The target is a PqqD family peptide modification chaperone from an Actinomycetes bacterium.

Target sequence: MNTWKADDIPAASRQAAVAGEYGRYALLNLGDLAAPPLILRDTAGQLWELIDGRRTVSELVGVVADLFGVEAEDVEGRVVEFLGELEALGLVSAA

Starting nanobody, numbered sequentially along the chain: DVQLQASGGGSVQAGGSLRLSCVASQNISTFYSLGWYRQVPGSQRERVALIILGGTIYAGSVEGRFTISRDNAKNSIYLQMNNLKPEDSAVYYCRASDGTEYWGQGTQVTVSS

Structure prediction before any mutation:
Amino acid sequence: MNTWKADDIPAASRQAAVAGEYGRYALLNLGDLAAPPLILRDTAGQLWELIDGRRTVSELVGVVADLFGVEAEDVEGRVVEFLGELEALGLVSAA
Amino acid sequence: DVQLQASGGGSVQAGGSLRLSCVASQNISTFYSLGWYRQVPGSQRERVALIILGGTIYAGSVEGRFTISRDNAKNSIYLQMNNLKPEDSAVYYCRASDGTEYWGQGTQVTVSS
Repeated sequence: MNTWKADDIPAASRQAAVAGEYGRYALLNLGDLAAPPLILRDTAGQLWELIDGRRTVSELVGVVADLFGVEAEDVEGRVVEFLGELEALGLVSAA
Repeated sequence: DVQLQASGGGSVQAGGSLRLSCVASQNISTFYSLGWYRQVPGSQRERVALIILGGTIYAGSVEGRFTISRDNAKNSIYLQMNNLKPEDSAVYYCRASDGTEYWGQGTQVTVSS
């Protein structure tokens, strides 16, 4: 999926291995052993925690907007960009 | 049109440091993401570091050695590169995205053993 839509439900890929704790996560796509681990820090790590296979993109945008104290419109594009980065590395897919 | 000008590359010995800079032609606060990529001839361009939604993403090979940062007042993105290794040698490109990707022309980093 190249473009995330409001009703899509992002989830960790079955091949994603995760290590870490709040504020810092290491992610590895076990289906692509040539790729290095991806390190998510600070808010990027917090966003990863919200990708639980139970929230739509719209709901995720709402949570992120609340975290930044802004409107959903102000962060929607950035959230979709984040999901796209992880999808391109095989770490996230639509449930 | 968005223009990105990268600079700060050069030659250093292993263990050394360099700081890369990238100046944008417009306000960088409007982009969804800002980052640095690198490429060795014959290989795909690889993500080094990215700023998105107040957080950062690093390739595991550079985490702890490289730090990405930004200065909105100067419309600039930086990559501080410490404890450089020969395998860090590459052309480094800055990138900005607002859903459309914009790339700088790159700056060469060469690390000798």

All structures and outcomes here are computed predictions, untested by experiment.

## Trial 1

The G55N/Y58L/A59L variant is predicted to bind far worse than the starting design, the current lead. It has no reliable pose. In the lead's CDR2, Y58 pairs backbones with target I39 and rests against target R41, while G55 skims target residues 41 to 44. Losing the ring or crowding the glycine site may disturb this pairing.

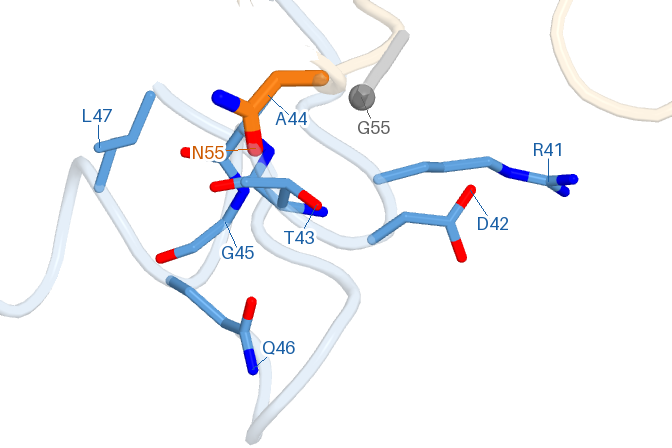
G55N overlaid on the lead's pose near target R41 to L47, with the old side chain gray, the new orange and target residues blue. Only one of the repeated predictions is pictured each time, with dashes for its possible hydrogen bonds; the text counts only contacts that most of the models share.

## Trial 2

According to the structural model, T56M/I57F/Y58L greatly decreases binding. The variant cannot be placed with confidence. Binder I57 normally sits against target L38, L40 and F82, between two backbone-paired neighbors, and phenylalanine may be too bulky there.

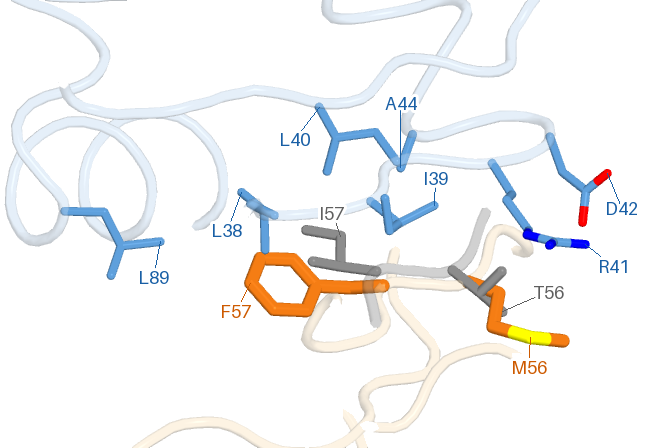
I57F and T56M beside target L38 to D42.

## Trial 3

With Y32P/S33T/I57S/Y58H in place, the binder is predicted to fall far short of the current lead. No dependable pose emerges. Proline could distort CDR1, where Y32 and S33 meet target E81, and serine at binder position 57 would give up hydrophobic contact.

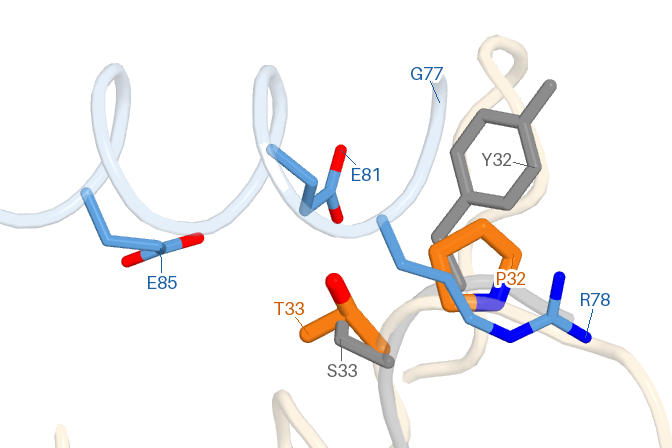
Y32P and S33T overlaid on the lead's pose near target G77, R78, E81 and E85.

## Trial 4

The I52N/G55D/T56K/R95F variant is expected to bind much worse than the current lead. Its placement is uncertain, but phenylalanine cannot keep the salt bridges from binder R95 to target E81 and E85. Asparagine may also be a poor substitute for I52 against target F82.

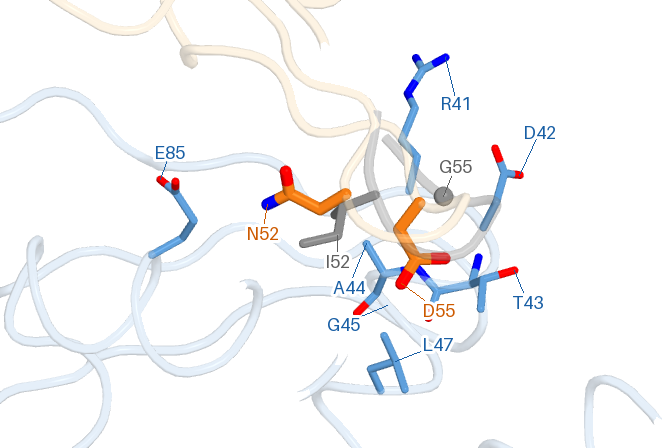
I52N and G55D overlaid on the lead's pose near target R41 to G45, L47 and E85.

## Trial 5

In the model, F31E/T56D/I57W sharply decreases binding. No clear binding mode remains. Binder F31 and T56 make their hydrogen bonds through the backbone, so suspicion falls more on tryptophan overfilling the space beside target L38, L40 and F82.

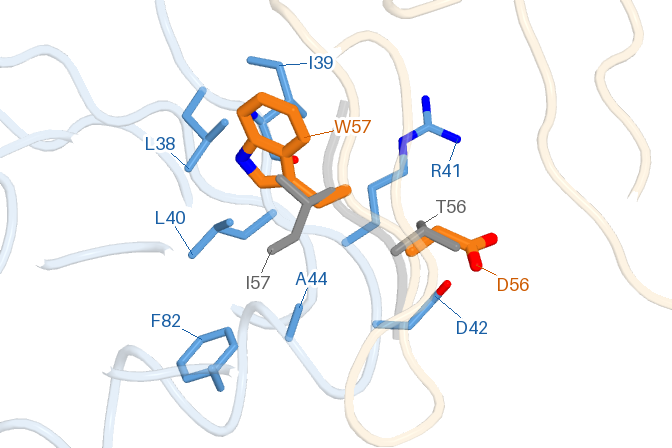
I57W and T56D overlaid on the lead's pose near target L38 to D42 and F82.

## Trial 6

With T30S/L34T/T56P, the binder is predicted to underperform the current lead badly. The pose is unresolved. Binder T30 and L34 have little or no target contact, but T56 pairs backbones with target R41. Proline lacks an amide hydrogen and restricts the backbone, which could break that pairing.

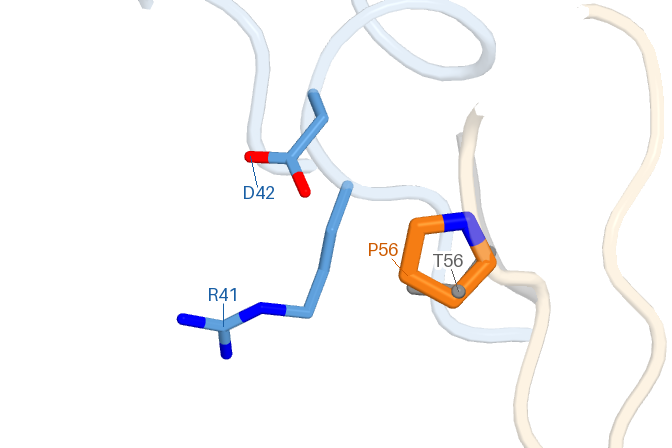
T56P beside target R41 and D42.

## Trial 7

The Y32D/I52F/L53F/T56S variant binds far worse than the current lead in the prediction. Binder D32 loses the tyrosine's contact with target E81, F52 adds target E85, and S56 keeps the backbone pairing. Binder F53 trades target L47 and V79 for V64 and, like G55, gains a backbone hydrogen bond to target T43. These mixed changes do not explain so large a drop.

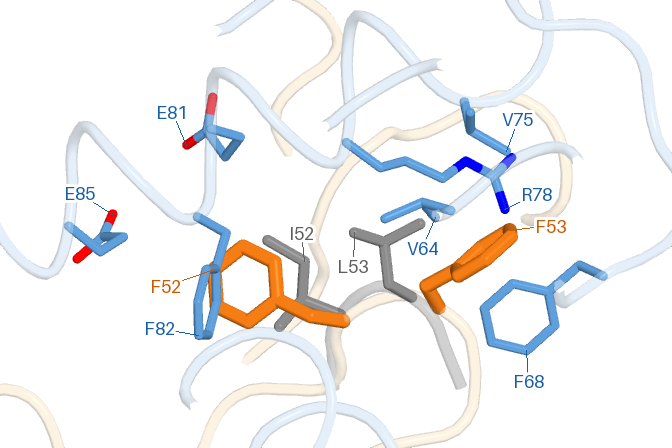
L53F and I52F among target V64, F68, V75, R78, E81, F82 and E85.

## Trial 8

According to the structural model, T30D/T56F/A59M increases binding. Binder F56 keeps the backbone bond to target R41 and now also lies against R41 and D42. M59 reaches target P36, where alanine only grazed the nearby surface, and D30 stays marginal to target R78. The added packing plausibly explains the gain, though no mutation is isolated. All three carry forward as the current lead.

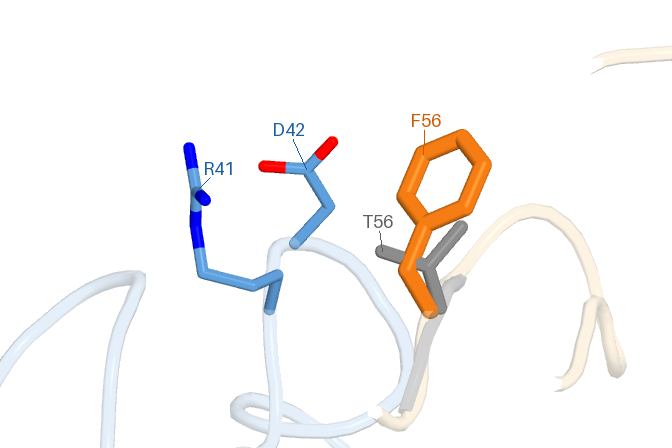
T56F beside target R41 and D42.

## Trial 9

With D30E/F31H/Y32K/L53Y in place, the binder is expected to trail the current lead by far. It finds no convincing pose. Lysine would bring positive charge near target R78, and tyrosine may not fit where binder L53 nestles among target L47, F68, V75 and V79.

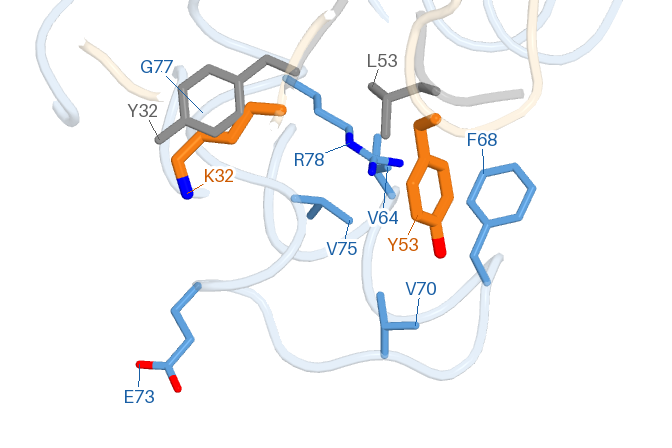
L53Y and Y32K near target V64, F68, V75, G77 and R78.

## Trial 10

The S33N/I52Y/I57Y/G99F variant is predicted to bind much worse than the current lead. Its contacts cannot be read reliably. Both binder isoleucines touch target F82 in the lead, so two larger, hydroxyl-bearing rings could crowd the same hydrophobic patch.

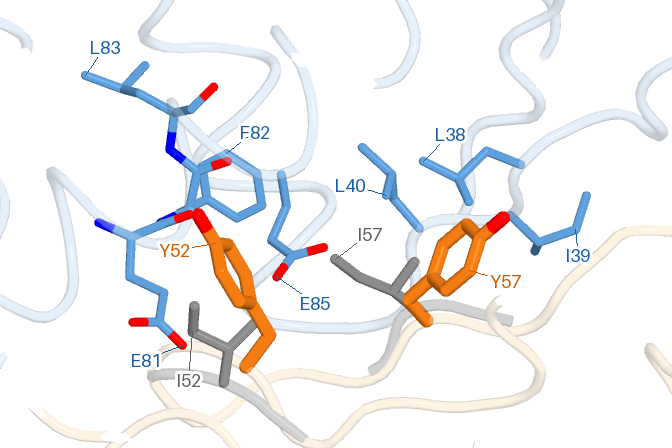
I52Y and I57Y overlaid on the lead's pose near target L38, L40, E81 and F82.

## Trial 11

In the model, S29K/G55H/F56L/G99Q greatly weakens binding. The complex is poorly defined. Leucine removes the ring that covers target R41 and D42, and histidine may need more room than binder G55 has beside target T43.

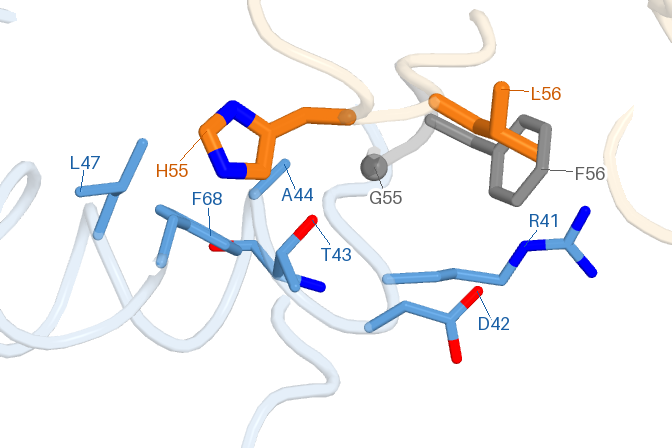
G55H and F56L near target R41 to A44, L47 and F68.

## Trial 12

With I57V/Y58R/M59D, the binder's predicted binding falls far below the current lead's. No trustworthy pose results. Valine offers less hydrophobic surface, arginine could repel target R41, and aspartate seems ill suited to replace methionine against target P36.

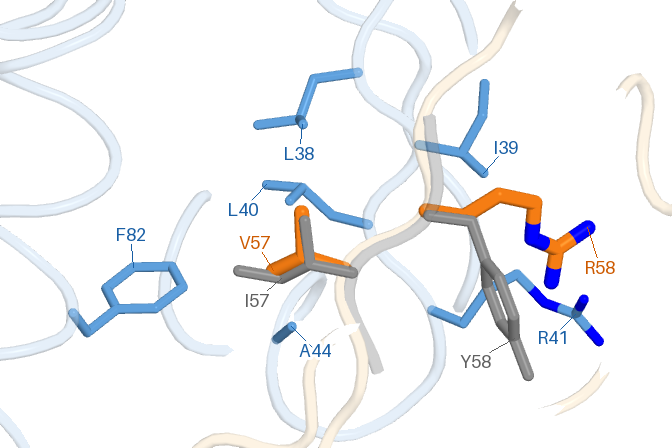
I57V and Y58R overlaid on the lead's pose near target L38 to R41, A44 and F82.

## Trial 13

The S29R/Y32G/S97R variant is computed to bind far worse than the current lead. Binder R29 keeps its backbone bond to target R78, and R97 forms a salt bridge with target E81. However, G32 gives up the tyrosine's packing, F31 loses its bond to target R78, and S33 and I57 stop packing against target E81 and F82, respectively. These losses appear to outweigh the new charge pair.

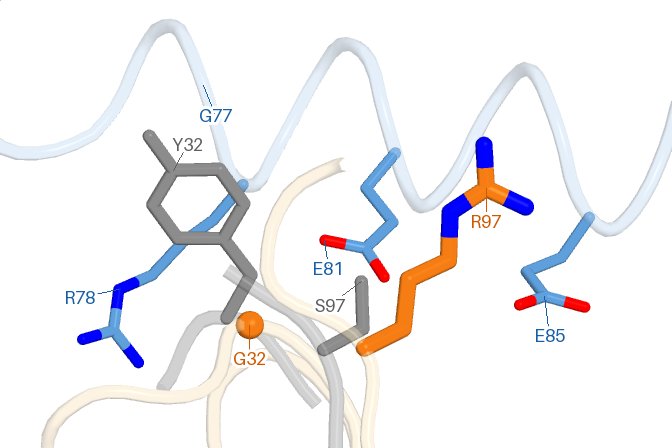
Y32G and S97R near target G77, R78, E81 and E85.

## Trial 14

According to the structural model, F56Y/R95G/S97D decreases binding. Binder Y56 preserves the phenylalanine's contacts. G95 loses the salt bridges to target E81 and E85, and D97 puts a negative charge beside target E81, where serine made a hydrogen bond. A poorer charge match is the likely cause.

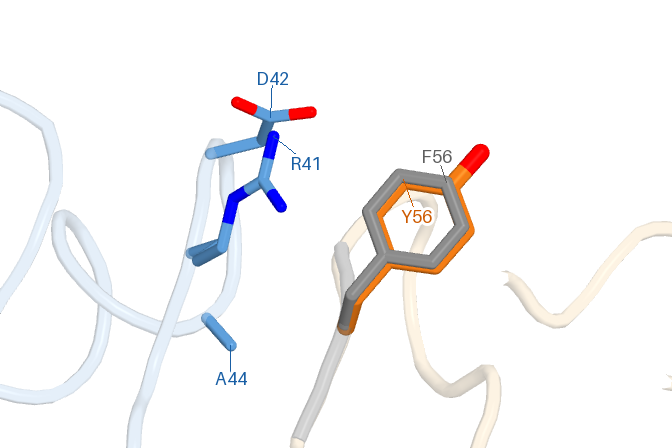
F56Y beside target R41, D42 and A44.

## Trial 15

With D30N/L50Q/S97Q in place, the binder is predicted to underperform the current lead. Binder N30 remains peripheral, Q50 swaps packing for a hydrogen bond to target E85, and Q97 still bonds to target E81. Meanwhile, binder S33 loses its hold on that glutamate, and F56 no longer packs against target R41. The glutamines may unsettle their neighbors.

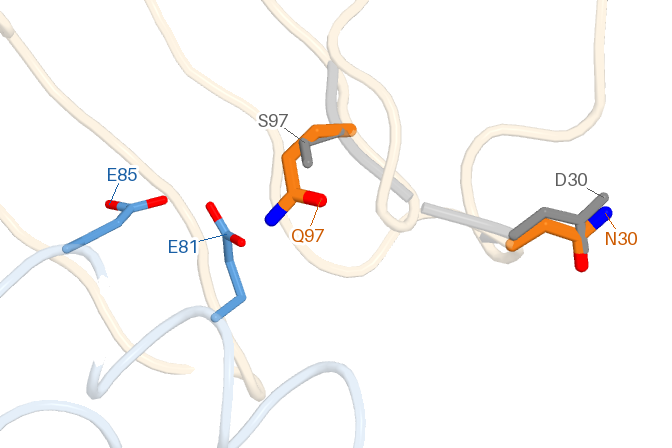
S97Q and D30N, shown with target E81 and E85.

## Trial 16

The I52G/L53Q/Y58V/G99K variant is expected to bind much worse than the current lead. Without a settled pose, the effects are hard to assign. Glycine removes the side chain that meets target E81 and F82, and valine removes the ring against target R41, either of which could be costly.

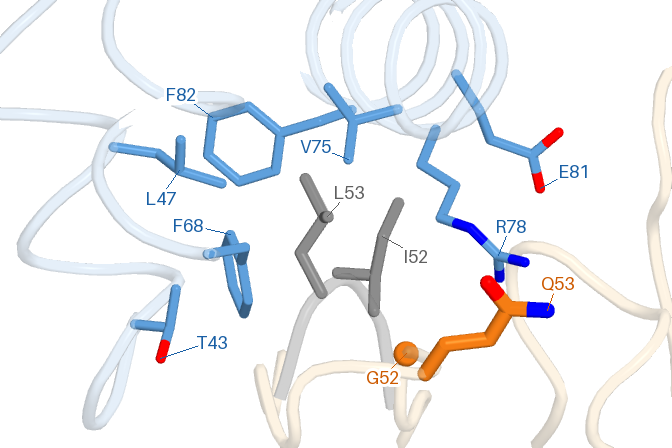
L53Q and I52G overlaid on the lead's pose near target T43, F68, R78, E81 and F82.

## Trial 17

In the model, F31I/L53F/R95Y/G99E strongly decreases binding. The binder's position is uncertain. Removing R95 while adding a glutamate near target E81 probably spoils the charge match, and phenylalanine at binder position 53 again accompanies a large loss.

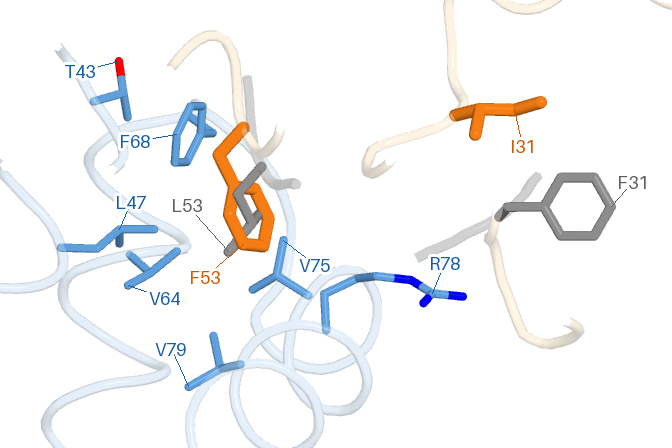
L53F and F31I near target L47, V64, F68, V75, R78 and V79.

## Trial 18

With F31Y/Y32D/L53Q/I57L in place, the binder is predicted to outperform the current lead. Target R78 keeps its backbone bond from Y31 and gains a salt bridge from D32, a hydrogen bond from Q53 and packing from I52. Binder Q53 leaves target L47, V75 and V79 but stays against F68. Binder L57 adds target A44 to the isoleucine's contacts, and framework Y37 gains a hydrogen bond to target E85.

A better polar match around target R78 may drive the gain. Y32D and L53Q also appear in the losing trials 7 and 16, so their value may depend on the accompanying mutations. All four carry forward.

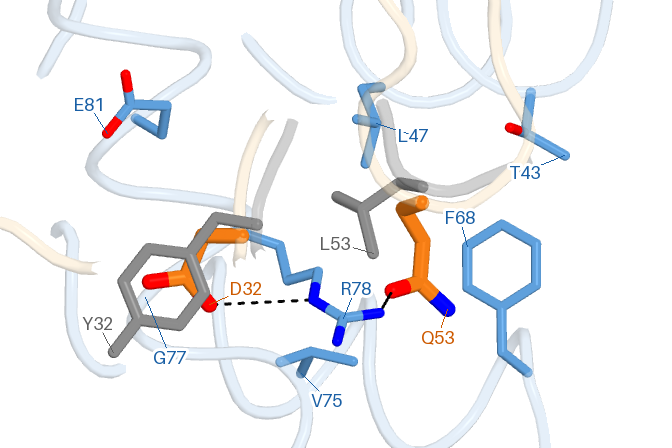
L53Q and Y32D near target T43, F68, G77, R78 and E81.

## Final design

The trial 18 design is the best overall, with predicted binding far better than the start. It carries T30D/F31Y/Y32D/L53Q/T56F/I57L/A59M.

Final sequence: DVQLQASGGGSVQAGGSLRLSCVASQNISDYDSLGWYRQVPGSQRERVALIIQGGFLYMGSVEGRFTISRDNAKNSIYLQMNNLKPEDSAVYYCRASDGTEYWGQGTQVTVSS

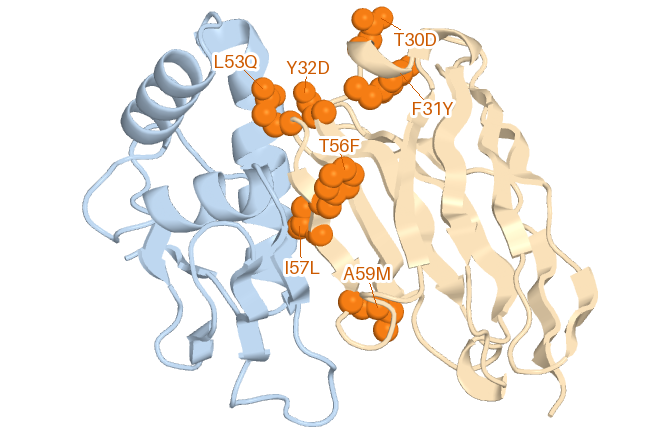
The final complex, with the target pale blue, the binder pale orange and side chains that differ from the start as orange spheres.

## What the predictions favor

Every trial combines mutations, so preferences at single positions are inferences. Along target P36 to D42, the predictions favor backbone pairing through binder positions 56, 58 and 60, with aromatic rings at 56 and 58 and methionine at 59. Binder position 57 suits leucine or isoleucine against target L38, L40 and F82, with I52 alongside.

On the target helix, they favor complementary polar groups. Target R78 takes backbone bonds from binder positions 29 and 31, plus aspartate at 32 together with glutamine at 53. Target E81 and E85 pair with binder R47 and R95, supported by small serines at 33 and 97.

In the binder, the predictions argue against replacing I52, G55, Y58 or R95, placing aromatics at 53 or 57, shrinking 57, putting proline at 32 or 56, and adding negative charge at 97 or 99 beside target E81.